Designing a helical minibinder against a B12-binding domain

The target, a B12-binding domain-containing protein from the Terrabacteria group: MNHENIYDHFLTYLKKEDKKQSVLFALSLLEEEKLSIEDLYKHILAPSLIFFECDVNDEDICIWKEHTRTSIIRTIIEAVYPYIVKRLEKIKPIGKKVVVLTPAFEYHEIGAIMVSHLMVLQGFDATYIGANTPKQDIISALRAYHPDYIALSVTNPYNIVVTQQICDEIKKFFPEIKIILGGQAFNDQAALSSVKYDYLLSDFDAIKQFADEVSV

The starting 70-residue binder: GRRRRLTSFQRRELDHLIRILDYLISELAEVIENMEENGDEDDEEEFRLLIKLIGFVVSWLIDFYEKYIA

Here is the predicted structure of the unmutated complex.
């Protein structure tokens, strides 16, 4: 598998903020069966977000470039959904419901969307609720969907305080609902220790392991 | 000059901390209102949690000030 060559090729388009070529190249990988959806997300899309580099000294231009590249990646992920639907015909349902979201003040949603897609591919009934979700909307979603799991994606370390608040409330009022944590904020052990949770998905590979663990 | 100017990244970090603090203070105000009406053990627990969380954010603001402004 030559993921590094494919990644470098993708970056030639993404670093120019070339939406058309970035989207066409990424989708061709699925259409020509050169990568699975999981490999596209793990080896191409996620690294391009995590290892963002900016060649200019002006921070405003850097922020603009980061936002533009994120928008292109969001477009690719949304365009992948029909490929997920085709795979659903061959996937055995687990019978578990998952709501996936980011808490208040967490605007980094791409990771959460990819997690919801990868959970669907493992047979979960996973629904991406949205980003920057206020506490009351999270509570309403739990009452409405009555899920087995809530997955919270947290990237910005400062958002640990609002995450701690909502996780405390979930454990208090919905003790049957299991909390899944994910996102770069939890690479810090002090942050992870401050939040009540049941499962940590530290990378995309952990999703399959989680699915195997809860399948019965 | 002698005054420090925040970069765009540092300004966004500060704005983010201010928004979180404003949110937590608003949550605290709501809990206090509930406690004045018909407070219970849940309200008292939420009050203590919010005070602790506000403390973390204030601590981060102090660290930000010392690192980038002082």
């Amino acid at each position: 598998m030559n993921h590094e060559n494919i990644y470098d090729h993708f970056l030639t388009y993404l670093k120019k903020e070339d939406k058309k070529q970035s989207v066409l190249f990424a989708l061709s990988l699925l259409e020509e069966e050169k990568l699975s959806i999981e490999d596209l997300y793990k080896h191409i899309l996620a690294p391009s977000l995590i290892f963002f580099e900016c060649d200019v000294n002006d921070e405003d231009i850097c922020i603009w470039k980061e936002h533009t590249r994120t928008s292109i990646i969001r477009t690719i992920i949304e365009a992948v959904y029909p490929y997920i639907v085709k795979r659903l015909e061959k996937i055995k349902p687990i019978g578990k419901k998952v709501v996936v979201l980011t808490p208040a003040f967490e605007y980094h949603e791409i990771g959460a969307i990819m997690v919801s897609h990868l959970m669907v591919l493992q047979g979960f009934d996973a629904t991406y609720i949205g980003a920057n979700t206020p506490k009351q909307d999270i509570i309403s979603a739990l009452r409405a969907y009555h899920p087995d799991y809530i997955a919270l994606s947290v990237t910005n370390p400062y958002n640990i305080v609002v995450t701690q608040q909502i996780c405390d409330e979930i454990k208090k009022f919905f003790p049957e609902i299991k909390i899944i944590l994910g996102g770069q904020a939890f690479n810090d052990q002090a942050a992870l220790s401050s939040v009540k949770y049941d499962y940590l998905l530290s990378d995309f590979d952990a999703i399959k392991q989680f699915a195997d663990e809860v399948s019965v | 000059g002698r005054r420090r100017r925040l970069t765009s990244f540092q300004r966004r970090e500060l704005d983010h901390l201010i928004r979180i603090l404003d949110y937590l203070i608003s949550e605290l105000a709501e809990v206090i209102e509930n406690m004045e009406e018909n407070g219970d053990e849940d309200d008292e627990e939420e009050f203590r949690l919010l005070i602790k969380l506000i403390g973390f954010v204030v601590s981060w603001l102090i660290d930000f000030y010392e690192k980038y402004i002082a």

The binder lays two helices across the site. The first runs from target Glu59 and Ile63 past Phe105 and Tyr158 toward Lys135, and the second follows the target helix bearing Val161, Gln165, Asp168 and Lys172. Nothing here is measured in a lab: structures and outcomes alike are computed. Each design modifies the current lead, initially the starting binder.

1. This design has phenylalanine in place of Leu17, histidine in place of Glu45, tyrosine in place of Phe56 and alanine in place of Val57. Leu17 touches target Tyr158, Glu45 pairs with target Lys172, and the other two rest on target Val161. With these introduced, predicted binding declines sharply. No reliable pose emerges, so the culprit is unclear.

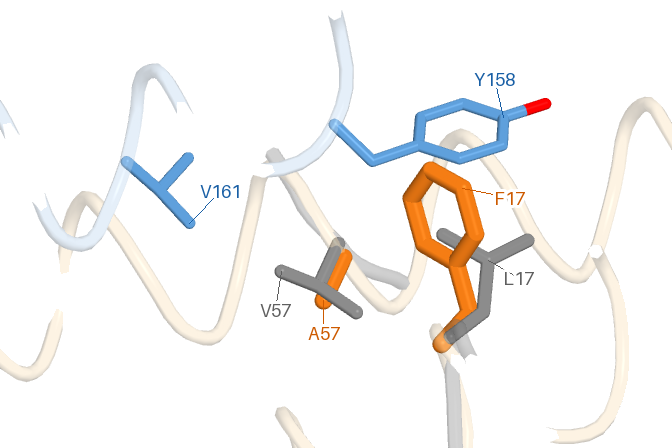
Phe17 and Ala57 overlaid on the earlier pose near target Tyr158 and Val161, with old side chains gray, new ones orange and target residues blue. Dashes in these pictures mark polar contacts in a single prediction; only those that persist from model to model count as bonds in the text.

2. Next come tyrosine in place of Phe9, phenylalanine in place of Leu24, lysine in place of Leu49 and tryptophan in place of Leu53. The originals respectively touch target Glu59 and Ile63, graze Val161, meet Asp168, and cover Val161, Gln164 and Gln165. The predicted verdict is improvement, making this the current lead. On the target, Tyr9 contacts Cys62 and Ile63, Phe24 covers Val161 and Val162, Lys49 pairs with Asp168, and Trp53 adds a hydrogen bond to Gln164. Binder Arg12 also gains a salt bridge to target Glu66. Fuller packing and matched charges probably outweigh the contacts lost at binder Asp42, Glu45 and Val57.

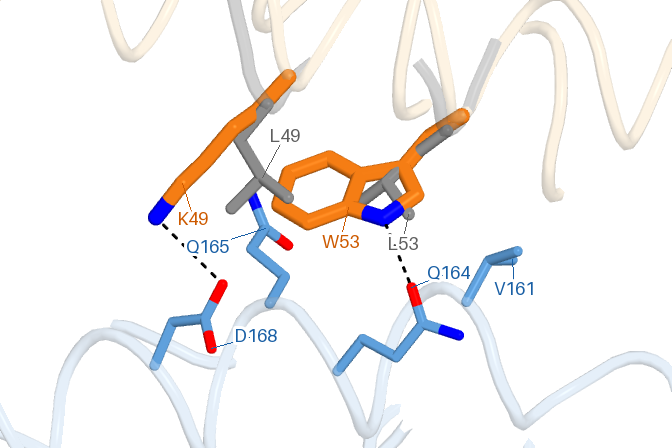
The changes to Trp53 and Lys49, with target Val161, Gln164, Gln165 and Asp168.

3. Here we have arginine in place of Tyr9, leucine in place of Phe24, asparagine in place of Ser26 and leucine in place of Trp53. Ser26 has no steady contact, while the aromatics cover target Ile63, the valines and the glutamines. Predicted affinity falls below the current lead's. Arg9 and Asn26 find no partner, and both leucines reach only target Val161, suggesting that the lost coverage matters.

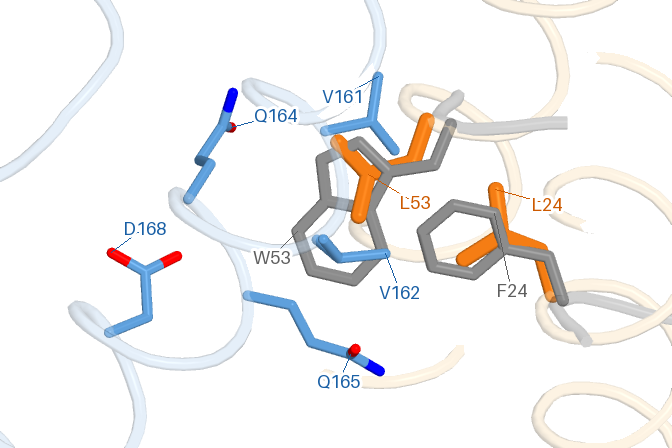
The changes to Leu53 and Leu24, with target Val161, Val162, Gln164 and Gln165.

4. This design puts glutamate in place of Arg19, phenylalanine in place of Tyr23 and alanine in place of Trp60. The first two lie against target Phe105, Tyr23 also hydrogen-bonds to target Gln165, and Trp60 covers target Tyr158 and Val161. The combination is predicted to strongly disfavor binding. No dependable pose remains, though removing a bonding hydroxyl and a large ring could both plausibly hurt.

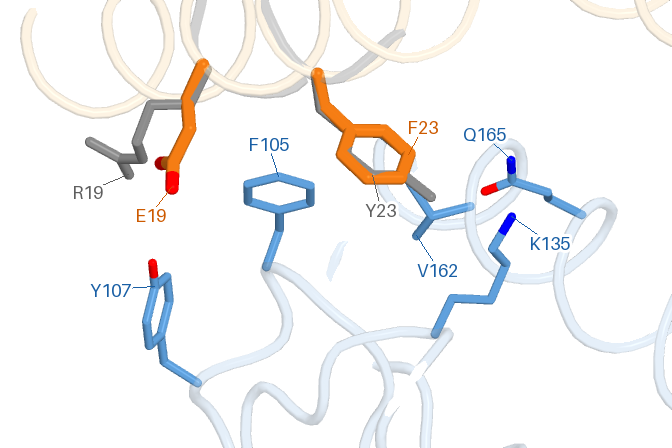
Phe23 and Glu19 overlaid on the earlier pose, with target Phe105 and Gln165.

5. Now take tryptophan in place of Arg19, tyrosine in place of Lys49 and histidine in place of Trp53, whose target partners include Phe105, Asp168 and Gln164, respectively. The modelled complex is greatly destabilized. Its geometry is too uncertain to interpret, but tyrosine cannot supply lysine's charge, and histidine offers less surface than tryptophan.

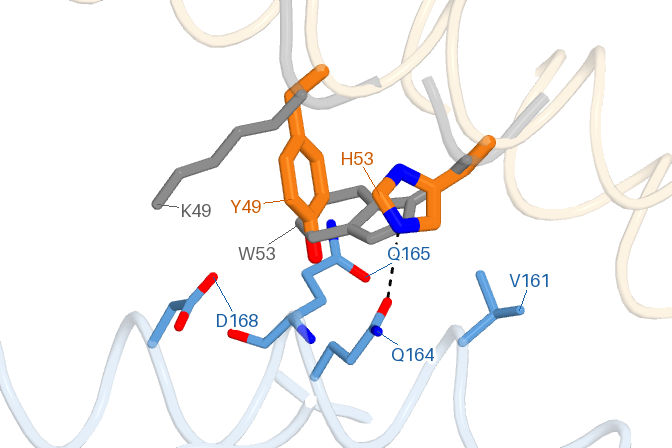
The changes to His53 and Tyr49, with target Val161, Gln164, Gln165 and Asp168.

6. This design has proline in place of Ser8, alanine in place of Arg19 and leucine in place of Ile20. Ser8 only brushes target Asp60 and Ile63, the other two touch target Phe105, and Ile20 also meets target Tyr158. Predicted binding improves, and this becomes the current lead. Pro8 settles against Asp60 and Ile63, while Ala19 and Leu20 keep their predecessors' partners. Proline may steady the start of the helix, and alanine and leucine both suit helices, but their contributions cannot be separated.

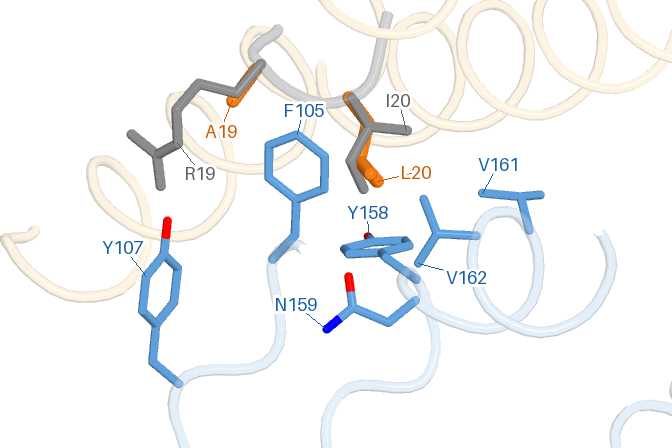
The changes to Leu20 and Ala19, with target Phe105 and Tyr158.

7. Next are phenylalanine in place of Tyr9, tryptophan in place of Glu13, tryptophan in place of Asp42 and leucine in place of Trp53. The originals respectively contact target Cys62 and Ile63, hydrogen-bond to Tyr158, pair with Lys172, and bond to Gln164. The computed verdict is severe impairment. The binder shifts, Phe9 only grazes target Ile63, and all three polar links disappear. Binder Tyr23 also loses its packing against target Gln165. Greasy side chains apparently cannot make up for those interactions.

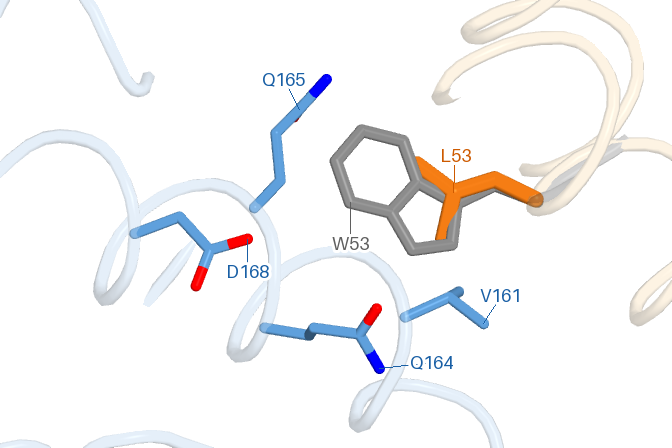
The change to Leu53, with target Val161, Gln164 and Gln165.

8. Here we have arginine in place of Tyr9, glutamine in place of Arg12, and phenylalanine in place of both Trp53 and Trp60. The first two share target Ile63, Arg12 pairs with target Glu66, and the tryptophans share target Val161. Predicted affinity drops far below the current lead's. Arg9 takes over the salt bridge, Gln12 stays on Ile63, and both phenylalanines keep their packing partners. However, the bond to target Gln164 goes, as do binder Lys49's salt bridge and Pro8's contact with Ile63. These losses probably add up.

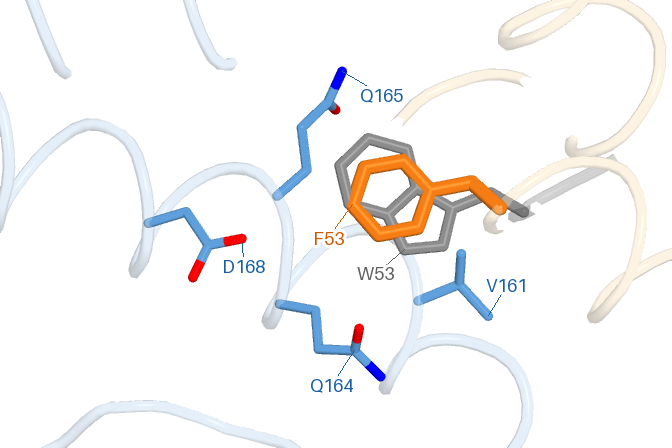
The change to Phe53, with target Val161, Gln164, Gln165 and Asp168.

9. This design puts glutamate in place of Tyr9, glutamine in place of Glu13, aspartate in place of Phe24 and aspartate in place of Glu46. The originals sit by target Ile63, Tyr158, the two valines and the like-charged Glu169, respectively. Together the changes are predicted to strongly disfavor binding. No credible pose forms, plausibly because acids now face hydrophobic patches that rings covered.

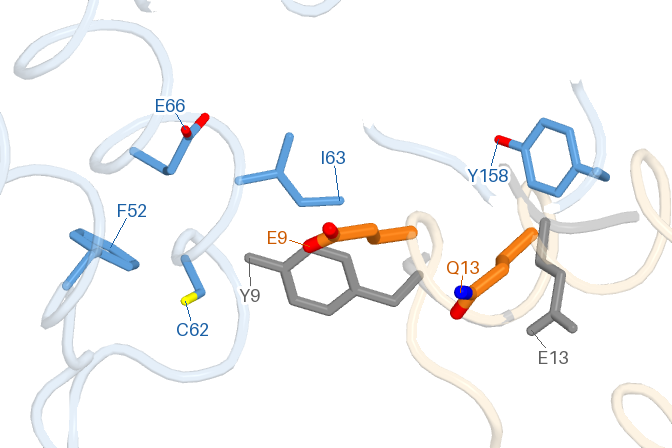
The changes to Glu9 and Gln13, with target Ile63, Glu66 and Tyr158.

10. Now take glutamate in place of Arg5, glutamine in place of Arg12 and glutamine in place of Phe56. Arg5 has no regular partner, Arg12 engages target Ile63 and Glu66, and Phe56 touches target Val161. The complex's predicted stability is about unchanged, so the current lead stays. Glu5 remains free and both glutamines keep the packing contacts. The salt bridge is lost, but binder Tyr9 now hydrogen-bonds to Glu66 and binder Leu20 reaches Val161, which may compensate.

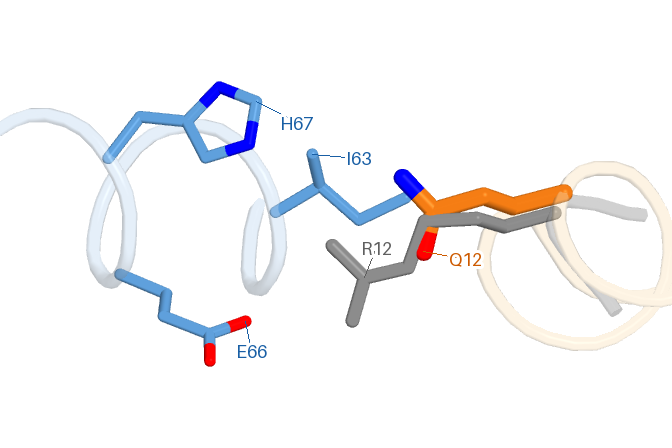
The change to Gln12, with target Ile63, Glu66 and His67.

11. This design has aspartate in place of Arg4, glycine in place of Ser26 and again glutamine in place of Arg12. Of the originals, only Arg12 steadily contacts the target. Predicted binding holds steady, and the changes are not kept. Positions 4 and 26 stay unengaged, Gln12 just brushes target Ile63, and binder Tyr9 again bonds to target Glu66. The salt bridge looks dispensable, at least with that substitute.

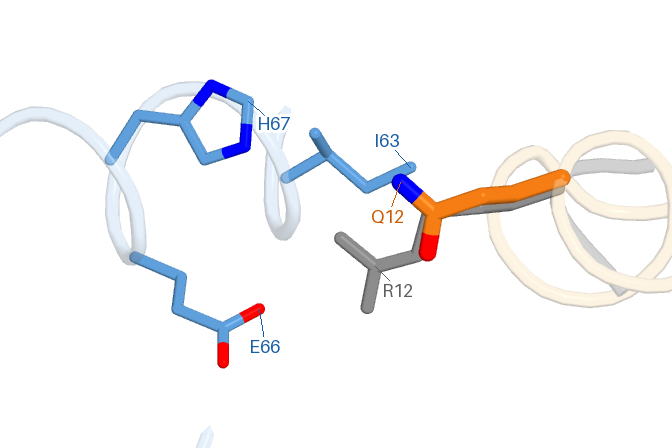
The change to Gln12 in this design, with target Ile63 and Glu66.

12. Next come phenylalanine in place of Tyr9, glycine in place of Arg12, aspartate in place of Glu13 and phenylalanine in place of Leu50. The first two share target Ile63, Glu13 bonds to target Tyr158, and Leu50 skims target Gln165. The predicted verdict is impairment. Phe9 and Phe50 contact what their predecessors did, but Gly12 loses contact and Asp13 touches Tyr158 without bonding. Binder Thr7 and Asp42 also let go. Aspartate may be too short, and Phe9 lacks the hydroxyl to cover for Arg12 at target Glu66.

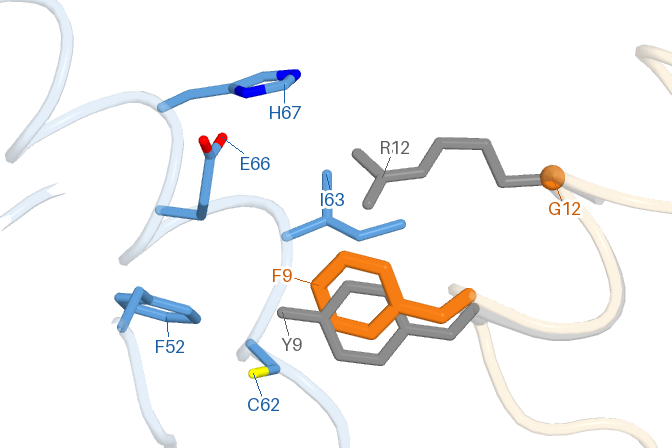
The changes to Phe9 and Gly12, with target Cys62, Ile63 and Glu66.

13. Here we have aspartate in place of Glu13, serine in place of Leu17, aspartate in place of Glu27 and glutamate in place of Asp42. The first two contact target Tyr158, Glu27 links target Lys135 and Gln165, and Asp42 pairs with target Lys172. Predicted affinity is greatly diminished, with no trustworthy pose. Every charge is preserved, so altered reach or lost hydrophobic cover on Tyr158 may be responsible.

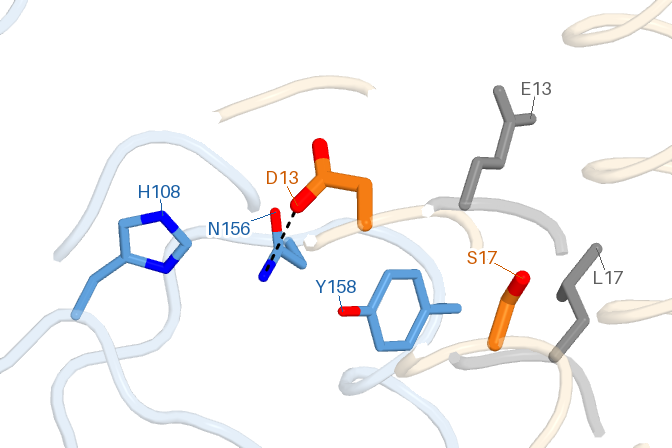
The changes to Asp13 and Ser17, with target His108, Asn156 and Tyr158.

14. This design puts proline in place of Tyr9, arginine in place of His16 and valine in place of Leu50. Tyr9 covers target Cys62 and Ile63, and Leu50 skims target Gln165. His16 nestles among target Phe105, Asn156 and Tyr158 and hydrogen-bonds to Asn159. The set is predicted to disfavor binding. Arg16 merely grazes target Tyr107, His108 and Asn156, Pro9 hardly reaches Ile63, and Val50 has no partner. Binder Thr7 and Pro8 lose packing too. Histidine's compact ring probably fits this niche better than a long, flexible chain.

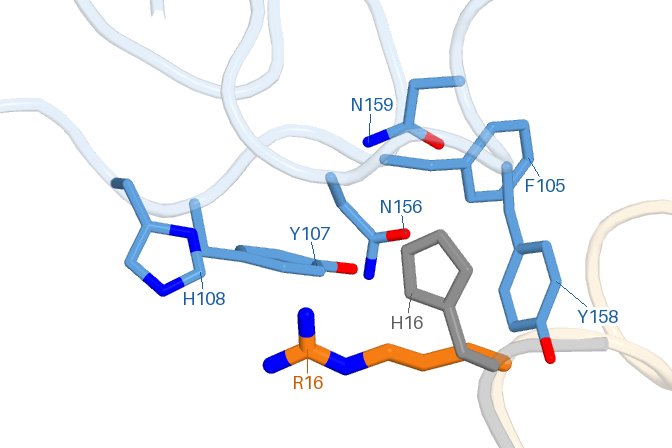
The change to Arg16, with target Phe105, Asn156, Tyr158 and Asn159.

15. Now take alanine in place of Arg12, phenylalanine in place of Asp42 and phenylalanine in place of Trp53. The originals form salt bridges to target Glu66 and Lys172 and a hydrogen bond to target Gln164, respectively. The modelled complex is destabilized. Ala12 and Phe42 make no lasting contact, while Phe53 packs but lacks the indole NH. Losing these polar links together is the likely cost.

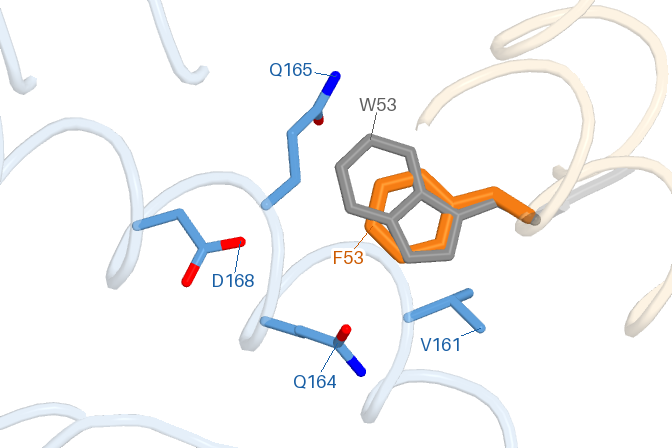
The change to Phe53 in this design, with target Val161, Gln164 and Gln165.

16. This design has glutamine in place of Pro8, asparagine in place of Leu17 and glutamine in place of Ala19, which touch target Asp60 and Ile63, Tyr158, and Phe105, respectively. Predicted binding declines steeply. There is no reliable pose to inspect, but polar amides plausibly suit these largely hydrophobic contacts poorly.

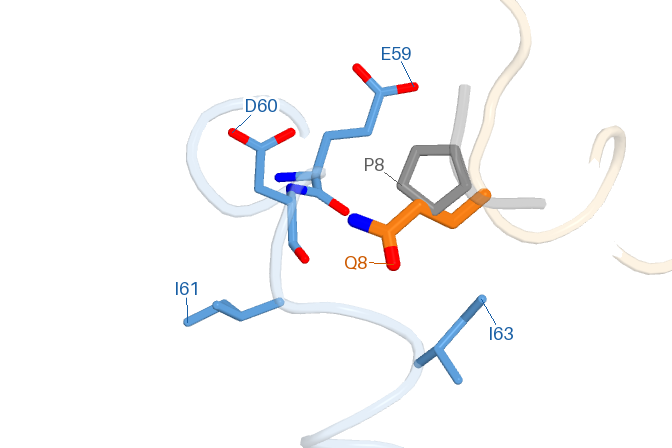
Gln8 overlaid on the earlier pose, with target Glu59, Asp60 and Ile63.

The best overall is design 6, which also carries the changes from design 2 and has a confidently predicted interface: GRRRRLTPYQRRELDHLIALLDYFISELAEVIENMEENGDEDDEEEFRKLIKWIGFVVSWLIDFYEKYIA

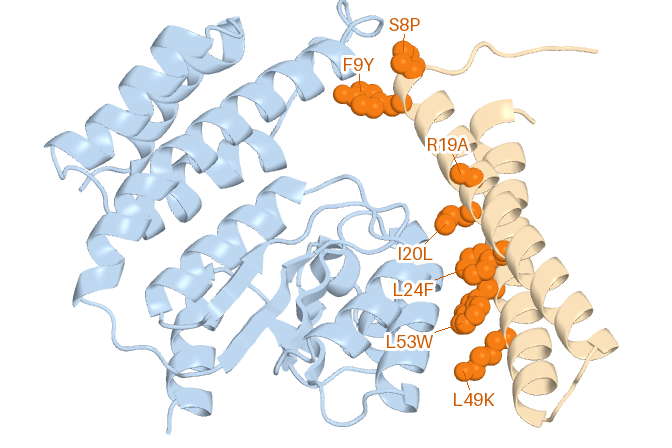
The final complex, with the target pale blue, the binder pale orange and side chains that differ from the start as orange spheres.

The predictions favor broad hydrophobic cover over the target's Phe105, Tyr158, Val161 and Val162, supplied by binder Leu17, Ala19, Leu20, Phe24 and Trp60. They also favor rings that both pack and hydrogen-bond: His16 to target Asn159, Tyr23 to Gln165 and Trp53 to Gln164. Every design that gives up Trp53 fares worse, although always alongside other changes.

Around that core, the models favor Pro8 and Tyr9 on target Ile63, Glu13 reaching target Tyr158, and opposite charges at the rim: Glu27, Asp42 and Lys49 facing target Lys135, Lys172 and Asp168. Binder positions 4, 5 and 26 look permissive, and 12 and 56 can take glutamine. The predictions argue against polar residues at 17 or 24, very small ones at 12, shortened acids at 13, and trading polar links for hydrophobic bulk.